This run designed a 65-residue minibinder against a YgjP-like metallopeptidase domain-containing protein from the PVC group of bacteria.

The target chain: MDSLEPQVGVGHRDGDVVYFLGRACRLSVTHSVWKRVRLEADVLHVSLAHDTDSQRVRRLVDEWFVRQAREALPHCFAEAVARHGWRLRHARVPLVLRAPGQPCGLRLTVRPMRSRWGSCSMDGHVTLSAELVRLPQRLVEYVAVHELCHLVHHNHSAAFYFQVATCLPDWRQRRAELRAVAHSQARDKT

The starting binder: MREAIERALRELPPELARLLRRAMERPPVEGRLPDGSPIAIYYTRDEGVWYFFIFSKGENFIVIA

This is the structural model for those sequences.
């Protein structure tokens, strides 16, 4: 998995743009007796009972994104498995399996991560950064496929990248886009 | 596909069988293998970890121990 080095984000204000699975959403920040974050169409509504300080808004939005990541990323990962998993049929993966010929059990944790988009342990435990939920689904798919290919090839060898290319012929473009996003986040100081 | 799921429910350790039953409370993510046969992925969360149960019919398959 390519290394991710996100910077601590700046605060959020009314009218700022954030991204949910690559879709632009405009923040609408209001005062309300209720502290609430909800997405309607392309507007992310954020209400606070008191001070709408930009850092407090940022924290509420970040918490909301983590919650979305925990719902959306397991689904995106399952779609990657459904679409590409057959290419891993020759892998000997140390998964939670008790009998030959039984369904395999893949494990996934979704959590905030600062240095990487994802990882895969020797025993098949995949971890995905919650930050992926901000990215277009095609980039999320790339990260998922990258980590799934580690079930076959533990190192970033030529064989590993050949497997990635078999799943996603355009993987170099997706990797370049992902690296550009990481660079942009480091410079997003608005 | 149903036969593989029923076998898994009988043969998995009880804690995994429970998770599979819980995962089945939602519809699976579905796909097709190159030969057209179906693939189904059930998944559920337990204590912050997502478990995936992958079933296919007609192909020896993705992760085999």
């Amino acid at each position: 998995m390519d290394s991710l080095e996100p910077q601590v984000g700046v605060g959020h204000r009314d009218g700022d743009v954030v991204y949910f699975l690559g879709r632009a959403c405009r923040l609408s920040v209001t005062h309300s007796v209720w502290k609430r974050v909800r997405l309607e169409a392309d507007v992310l509504h954020v209400s606070l009972a008191h001070d709408t300080d930009s850092q407090r808004v940022r924290r509420l939005v970040d918490e909301w994104f983590v919650r979305q990541a925990r719902e959306a990323l397991p689904h995106c990962f399952a779609e990657a498995v459904a679409r590409h998993g057959w290419r891993l049929r020759h892998a000997r993966v140390p998964l939670v399996l008790r009998a030959p010929g039984q369904p395999c059990g893949l494990r996934l944790t979704v959590r905030p991560m600062r240095s990487r988009w994802g990882s895969c342990s020797m025993d098949g435990h995949v971890t995905l950064s919650a930050e992926l939920v901000r990215l277009p689904q095609r980039l999320v798919e790339y990260v998922a496929v990258h980590e799934l290919c580690h079930l076959v090839h533990h190192n970033h060898s030529a064989a590993f990248y050949f497997q990635v290319a078999t799943c996603l012929p355009d993987w170099r473009q997706r990797r370049a886009e992902l690296r550009a996003v990481a660079h942009s986040q480091a410079r997003d100081k608005t | 596909m149903r036969e593989a799921i029923e076998r898994a429910l009988r043969e998995l350790p009880p804690e995994l069988a429970r998770l599979l039953r819980r995962a089945m409370e939602r519809p699976p993510v579905e796909g097709r293998l190159p030969d057209g046969s179906p693939i189904a992925i059930y998944y559920t969360r337990d204590e912050g970890v997502w478990y995936f149960f992958i079933f296919s019919k007609g192909e020896n398959f993705i992760v085999i121990a």

Structures and outcomes alike were computed, so every change in binding described here is a prediction, not a measurement.

The first variant carried F52M, a swap in the binder's third strand. By the model's reckoning, it was a weaker binder than the parent sequence. F52 had sat against the target's P74, F77, A78, L106 and L108, while its backbone paired with that of L106. The model could not place M52 with any certainty, so its new contacts can't be read. A likely reason for the predicted loss is that methionine is greasy but has no flat aromatic ring to fill this nonpolar pocket. F52 stayed.

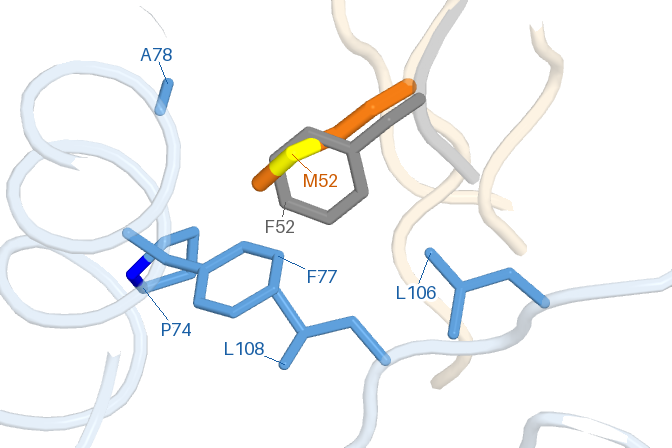
Close-up of F52M, with the old side chain in gray, the new one in orange and the target's P74, F77, A78, L106 and L108 in blue. Here and below, any dashes link polar atoms that lie close in one sampled model; the text goes by what most predictions agree on, which may be fewer bonds.

Next came I41M/F52V, which paired a swap in the second strand with another at position 52. Applied to this binder, the two were predicted to yield a far looser binder of the target. I41 had rested on the target's V81 and A82, and F52 had filled the pocket just described. Neither new side chain was placed reliably. Valine is much smaller than phenylalanine and would probably leave part of that pocket empty, but the two swaps were made together, so the share owed to I41M is unknown. The parent sequence was unchanged.

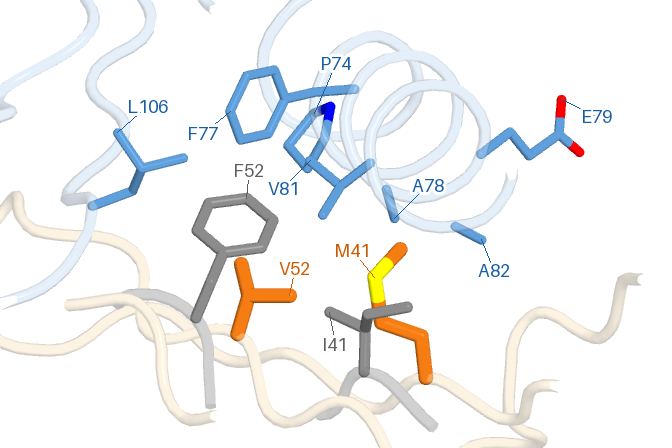
Close-up of I41M and F52V, with target residues including P74, F77, A78, V81, A82 and L106.

The following variant was I64N, a single swap in the loop at the binder's C-terminal end. Per the model, it probably boosted affinity for the target. I64 had made no lasting contact. N64 lay against the target's C104, and its backbone formed a hydrogen bond with the backbone of G105. The polar asparagine may simply suit a chain end near a target loop better than a greasy isoleucine that had nothing to bury against. N64 was carried forward into the parent sequence.

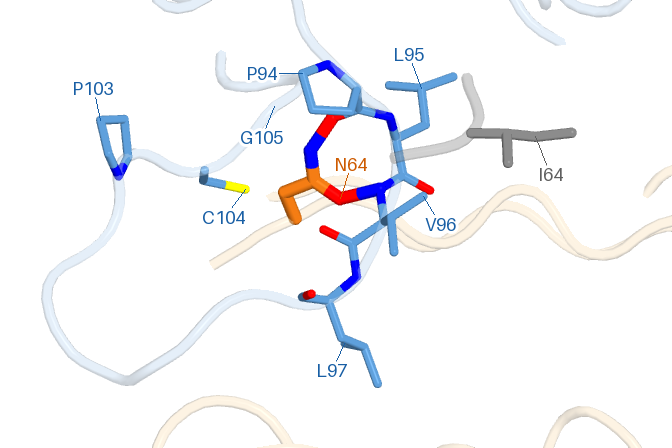
Close-up of I64N, with the old binder laid onto the new pose and target residues including L95, L97, C104 and G105.

V49E/N64I then put a negative charge in the third strand and returned position 64 to isoleucine. This variant was predicted to show much weaker binding than the parent sequence. V49 had packed against the target's R107 and H125, and N64 had held the C104 and G105 contacts. Neither replacement had a dependable position in the model. Glutamate might have been expected to attract R107, but any such gain evidently did not cover the combined cost, perhaps because a charged group is costly to bury where valine had made nonpolar contact. The reversal at 64 may have contributed as well. Neither swap was kept.

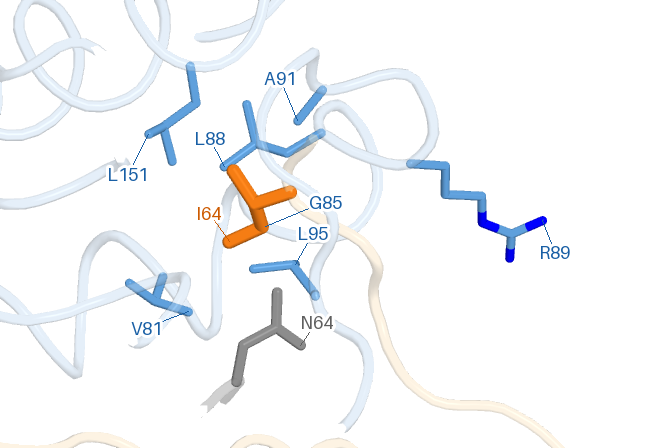
Close-up of N64I, with the variant laid onto the earlier design's pose and target residues including V81, L88, R89 and L95.

I39G removed a whole side chain from the second strand. It was expected to weaken binding. I39 had made only light contact with the target's V81 and A82, and G39 made none. The binder also shifted in its modelled pose, and F61, in the fourth strand, lost its packing on the target's R89. Glycine offers no nonpolar surface and loosens the backbone, which could account for both the missing contact and the shift. I39 was retained.

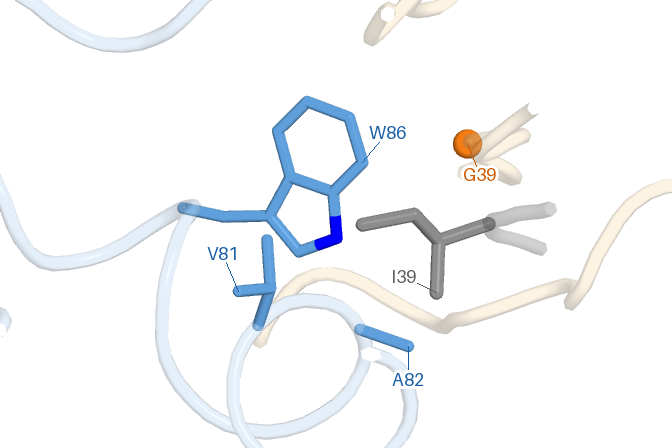
Close-up of I39G, with the target's V81, A82 and W86.

E11W replaced a charged residue with a large aromatic one in the first helix. All told, the variant was predicted to bind the target no differently. Neither E11 nor W11 made a steady contact with the target, which fits the flat result: a side chain that doesn't reach the partner has little direct say in binding. V63, in the C-terminal loop, did pick up packing on the target's L97, without a predicted benefit. The parent sequence kept E11.

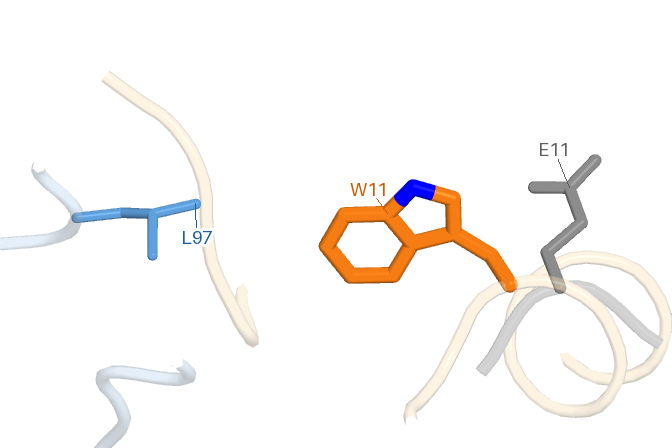
Close-up of E11W, with the target's L97.

V29I added one carbon to a side chain in the first strand. By the model's reckoning, this variant was a weaker binder than the parent sequence. V29 had packed on the target's A78 and E79. I29 kept both and added H75, so at the site itself the swap looked like a gain. The only contact lost was elsewhere, where F61 no longer packed on R89. The contacts don't fully explain the result, and they warn against equating more contact with better predicted binding. V29 remained.

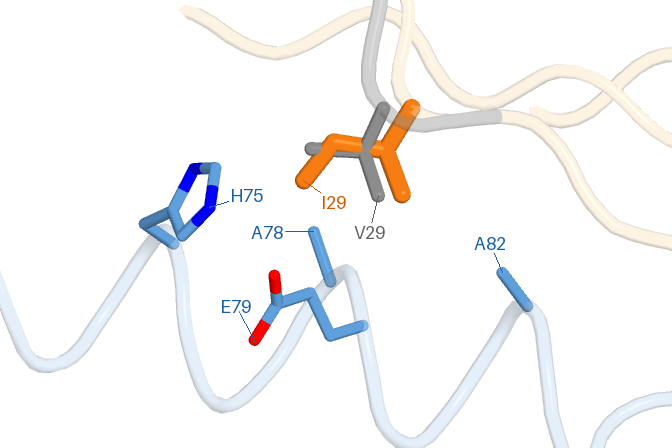
Close-up of V29I, with the target's H75, A78, E79 and A82.

L16R/F61W paired a new positive charge in the second helix with a larger aromatic residue in the fourth strand. Applied to this binder, the pair was predicted to yield a tighter binder of the target. L16 had made no steady contact, while R16 brushed the target's C104. F61 had packed on R89, while W61 lightly touched L97 and R98. These are modest contacts, and they neither explain the predicted gain well nor show which swap produced it. Both were carried forward.

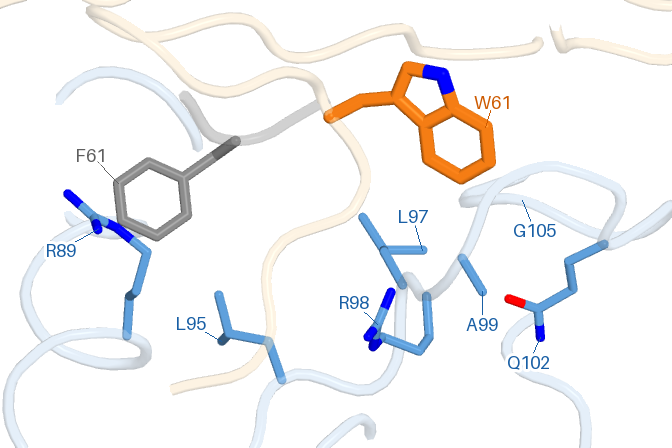
Close-up of F61W, with target residues including R89, L95, L97 and R98.

R16W/V29A changed the second helix again and trimmed the first strand. Per the model, the pair probably lowered affinity for the target by a large margin. W16 packed more firmly on C104 than R16 had, and W61 gained packing on R89. Against that, A29 kept A78 but lost E79, and I41 lost its contact with A78. Alanine's smaller surface may have thinned the packing around A78, though the effect of R16W can't be separated out. R16 and V29 both stayed.

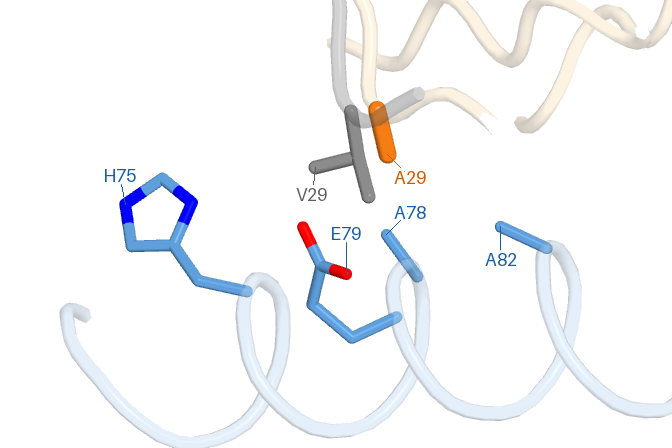
Close-up of V29A, with the target's H75, A78, E79 and A82.

R16L/V49K returned position 16 to leucine and placed a positive charge in the third strand. This variant was predicted to show far weaker binding than the parent sequence. R16 had only grazed C104, whereas V49 had packed on R107 and H125. The model gave no reliable placement for either new residue. Lysine next to the target's positively charged R107 would be expected to suffer repulsion, a plausible part of the loss, but R16L may have added to it. Neither swap was adopted.

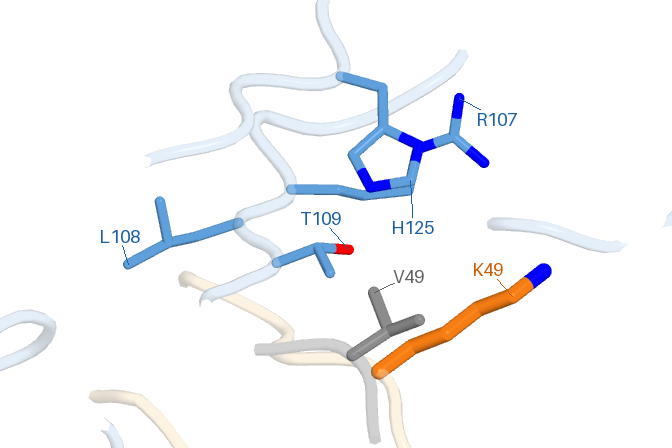
Close-up of V49K, with the target's R107, L108, T109 and H125.

I41V/I62L made two conservative swaps, one in the second strand and one in the C-terminal loop. The pair was expected to improve binding. V41 held on to all three of I41's target contacts, A78, V81 and A82, with a slightly smaller side chain. I62 had scarcely met L97, while L62 packed on L95, and I39 gained packing on W86. The extra nonpolar contact may be the source of the predicted gain, although the two swaps weren't tested apart. Both joined the parent sequence.

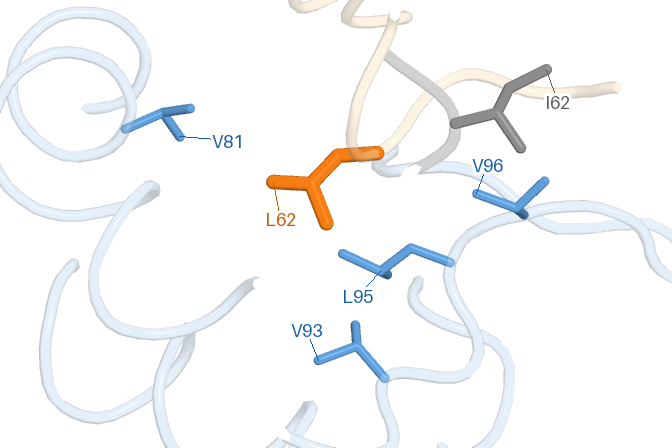
Close-up of I62L, with the old binder laid onto the new pose and the target's V81, V93, L95 and V96.

R16L/G31A again placed leucine at 16, this time alongside a small addition in the first strand. All told, the variant was predicted to bind the target more weakly. L16 lost R16's slight contact with C104. A31 packed on A82, which G31 had only grazed, and F52 and I54 gained contacts with P74 and L106, respectively. But the binder shifted, V41 lost V81, and the side chain of W50 lost its hydrogen bond to the backbone of R70. That lost bond may have outweighed the new packing. R16 and G31 were kept.

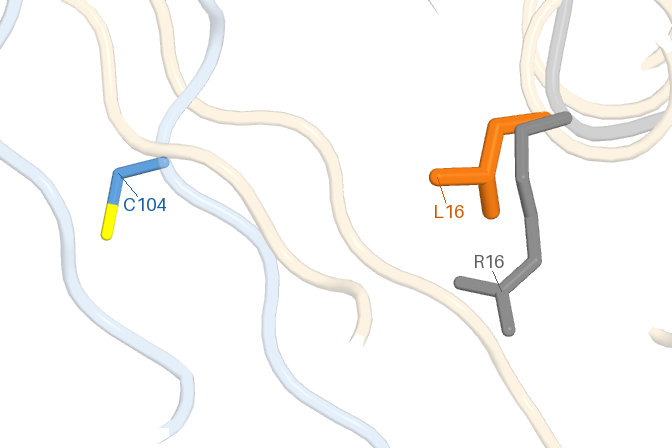
Close-up of R16L, with the target's C104.

V49H/W50I altered two neighbors in the third strand. By the model's reckoning, this variant was a weaker binder than the parent sequence. H49 kept H125 and gained a hydrogen bond to T109 but lost R107. I50 kept P74, L108 and the backbone pairing with L108, yet lost E71 and the side-chain hydrogen bond to R70's backbone, which isoleucine cannot make. The pose also moved, costing Y43 its hydrogen bond to H75 and F52 its backbone pairing with L106. Together, those lost polar links may explain the predicted drop, but not which swap was to blame. V49 and W50 stayed.

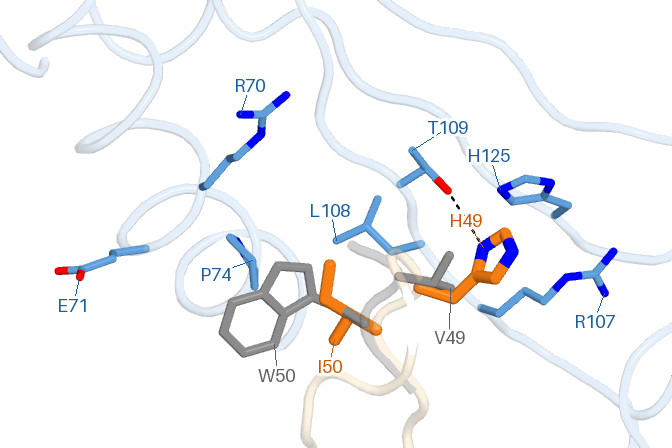
Close-up of V49H and W50I, with target residues including R70, E71, P74, R107, L108 and H125.

W50I/V63W repeated the isoleucine at 50 and put a large aromatic residue in the C-terminal loop. Applied to this binder, the pair was predicted to yield a binder equivalent to the parent sequence. I50 again lost E71 and the bond to R70's backbone. V63 had lightly touched L95, V96 and L97, while W63 packed on L88 and V96. R45 also formed a side-chain hydrogen bond to R70's backbone, which may have offset the one W50 gave up. Other contacts were lost, including Y43's bond to H75. Neither swap was carried forward.

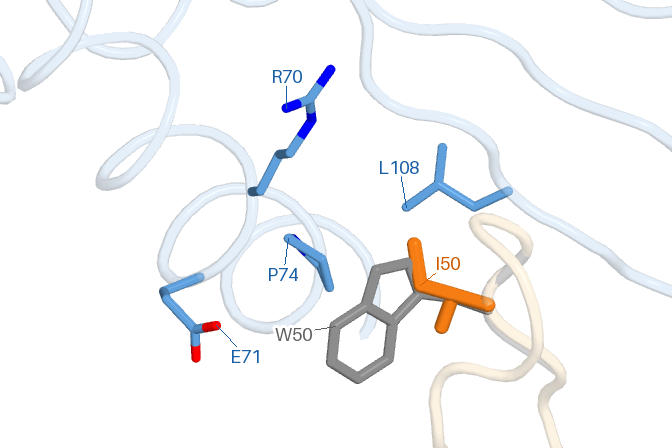
Close-up of W50I, with the target's R70, E71, P74 and L108.

V29K/F52Y placed a charge in the first strand and a hydroxyl on the aromatic ring at 52. Per the model, the pair probably did not alter affinity for the target. K29 kept A78 but lost E79. Y52 preserved all of F52's contacts, including the backbone pairing with L106, and added a side-chain hydrogen bond to the backbone of P74. Meanwhile V41, Y43 and V49 each lost a contact, which may have cancelled that gain. The parent sequence was left as it was.

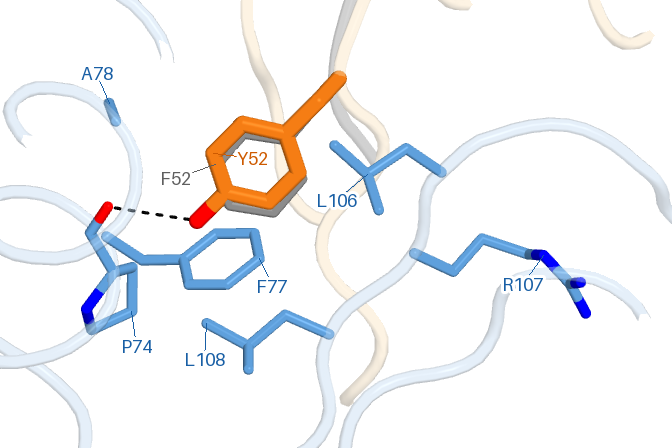
Close-up of F52Y, with target residues including P74, F77, A78, L106 and L108.

The best design overall was therefore the parent sequence reached with I41V/I62L. It differs from the starting binder by L16R, I41V, F61W, I62L and I64N, and it is predicted to bind far more strongly.

The final binder: MREAIERALRELPPERARLLRRAMERPPVEGRLPDGSPIAVYYTRDEGVWYFFIFSKGENWLVNA

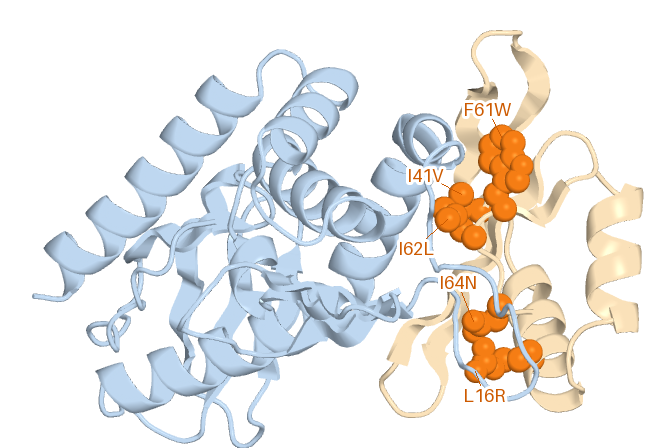
The whole final complex, with the target in pale blue, the binder in pale orange and the side chains that differ from the start as orange spheres.

For this target, the predictions favor a mostly nonpolar strand face set against the helices around P74 to R89 and the stretch from L106 to L108. Position 52 is central and calls for an aromatic ring: phenylalanine was never bettered, tyrosine was tolerated beside V29K, and methionine and valine appeared in variants predicted to be weaker. At 49, valine is the safe choice, since glutamate, lysine and histidine all came with predicted losses, though always alongside another swap. Position 41 suits a compact branched side chain facing A78, V81 and A82, and 39 needs more than glycine. Position 29 is best left as valine, for reasons the contacts don't settle.

W50 offers both packing and a hydrogen bond to R70's backbone, but isoleucine there was not always costly. Y43, with its bond to H75, and L33 and P34, which pack on W86, were never varied, so their importance is inferred from contacts alone. In the C-terminal loop, asparagine at 64 has the clearest support, while leucine at 62 came in on a favorable pair, as did tryptophan at 61 in the fourth strand and arginine at 16 in the second helix. What to avoid, on these predictions, is charge at 49, a lost aromatic ring at 52, and any swap judged only by the contacts it adds.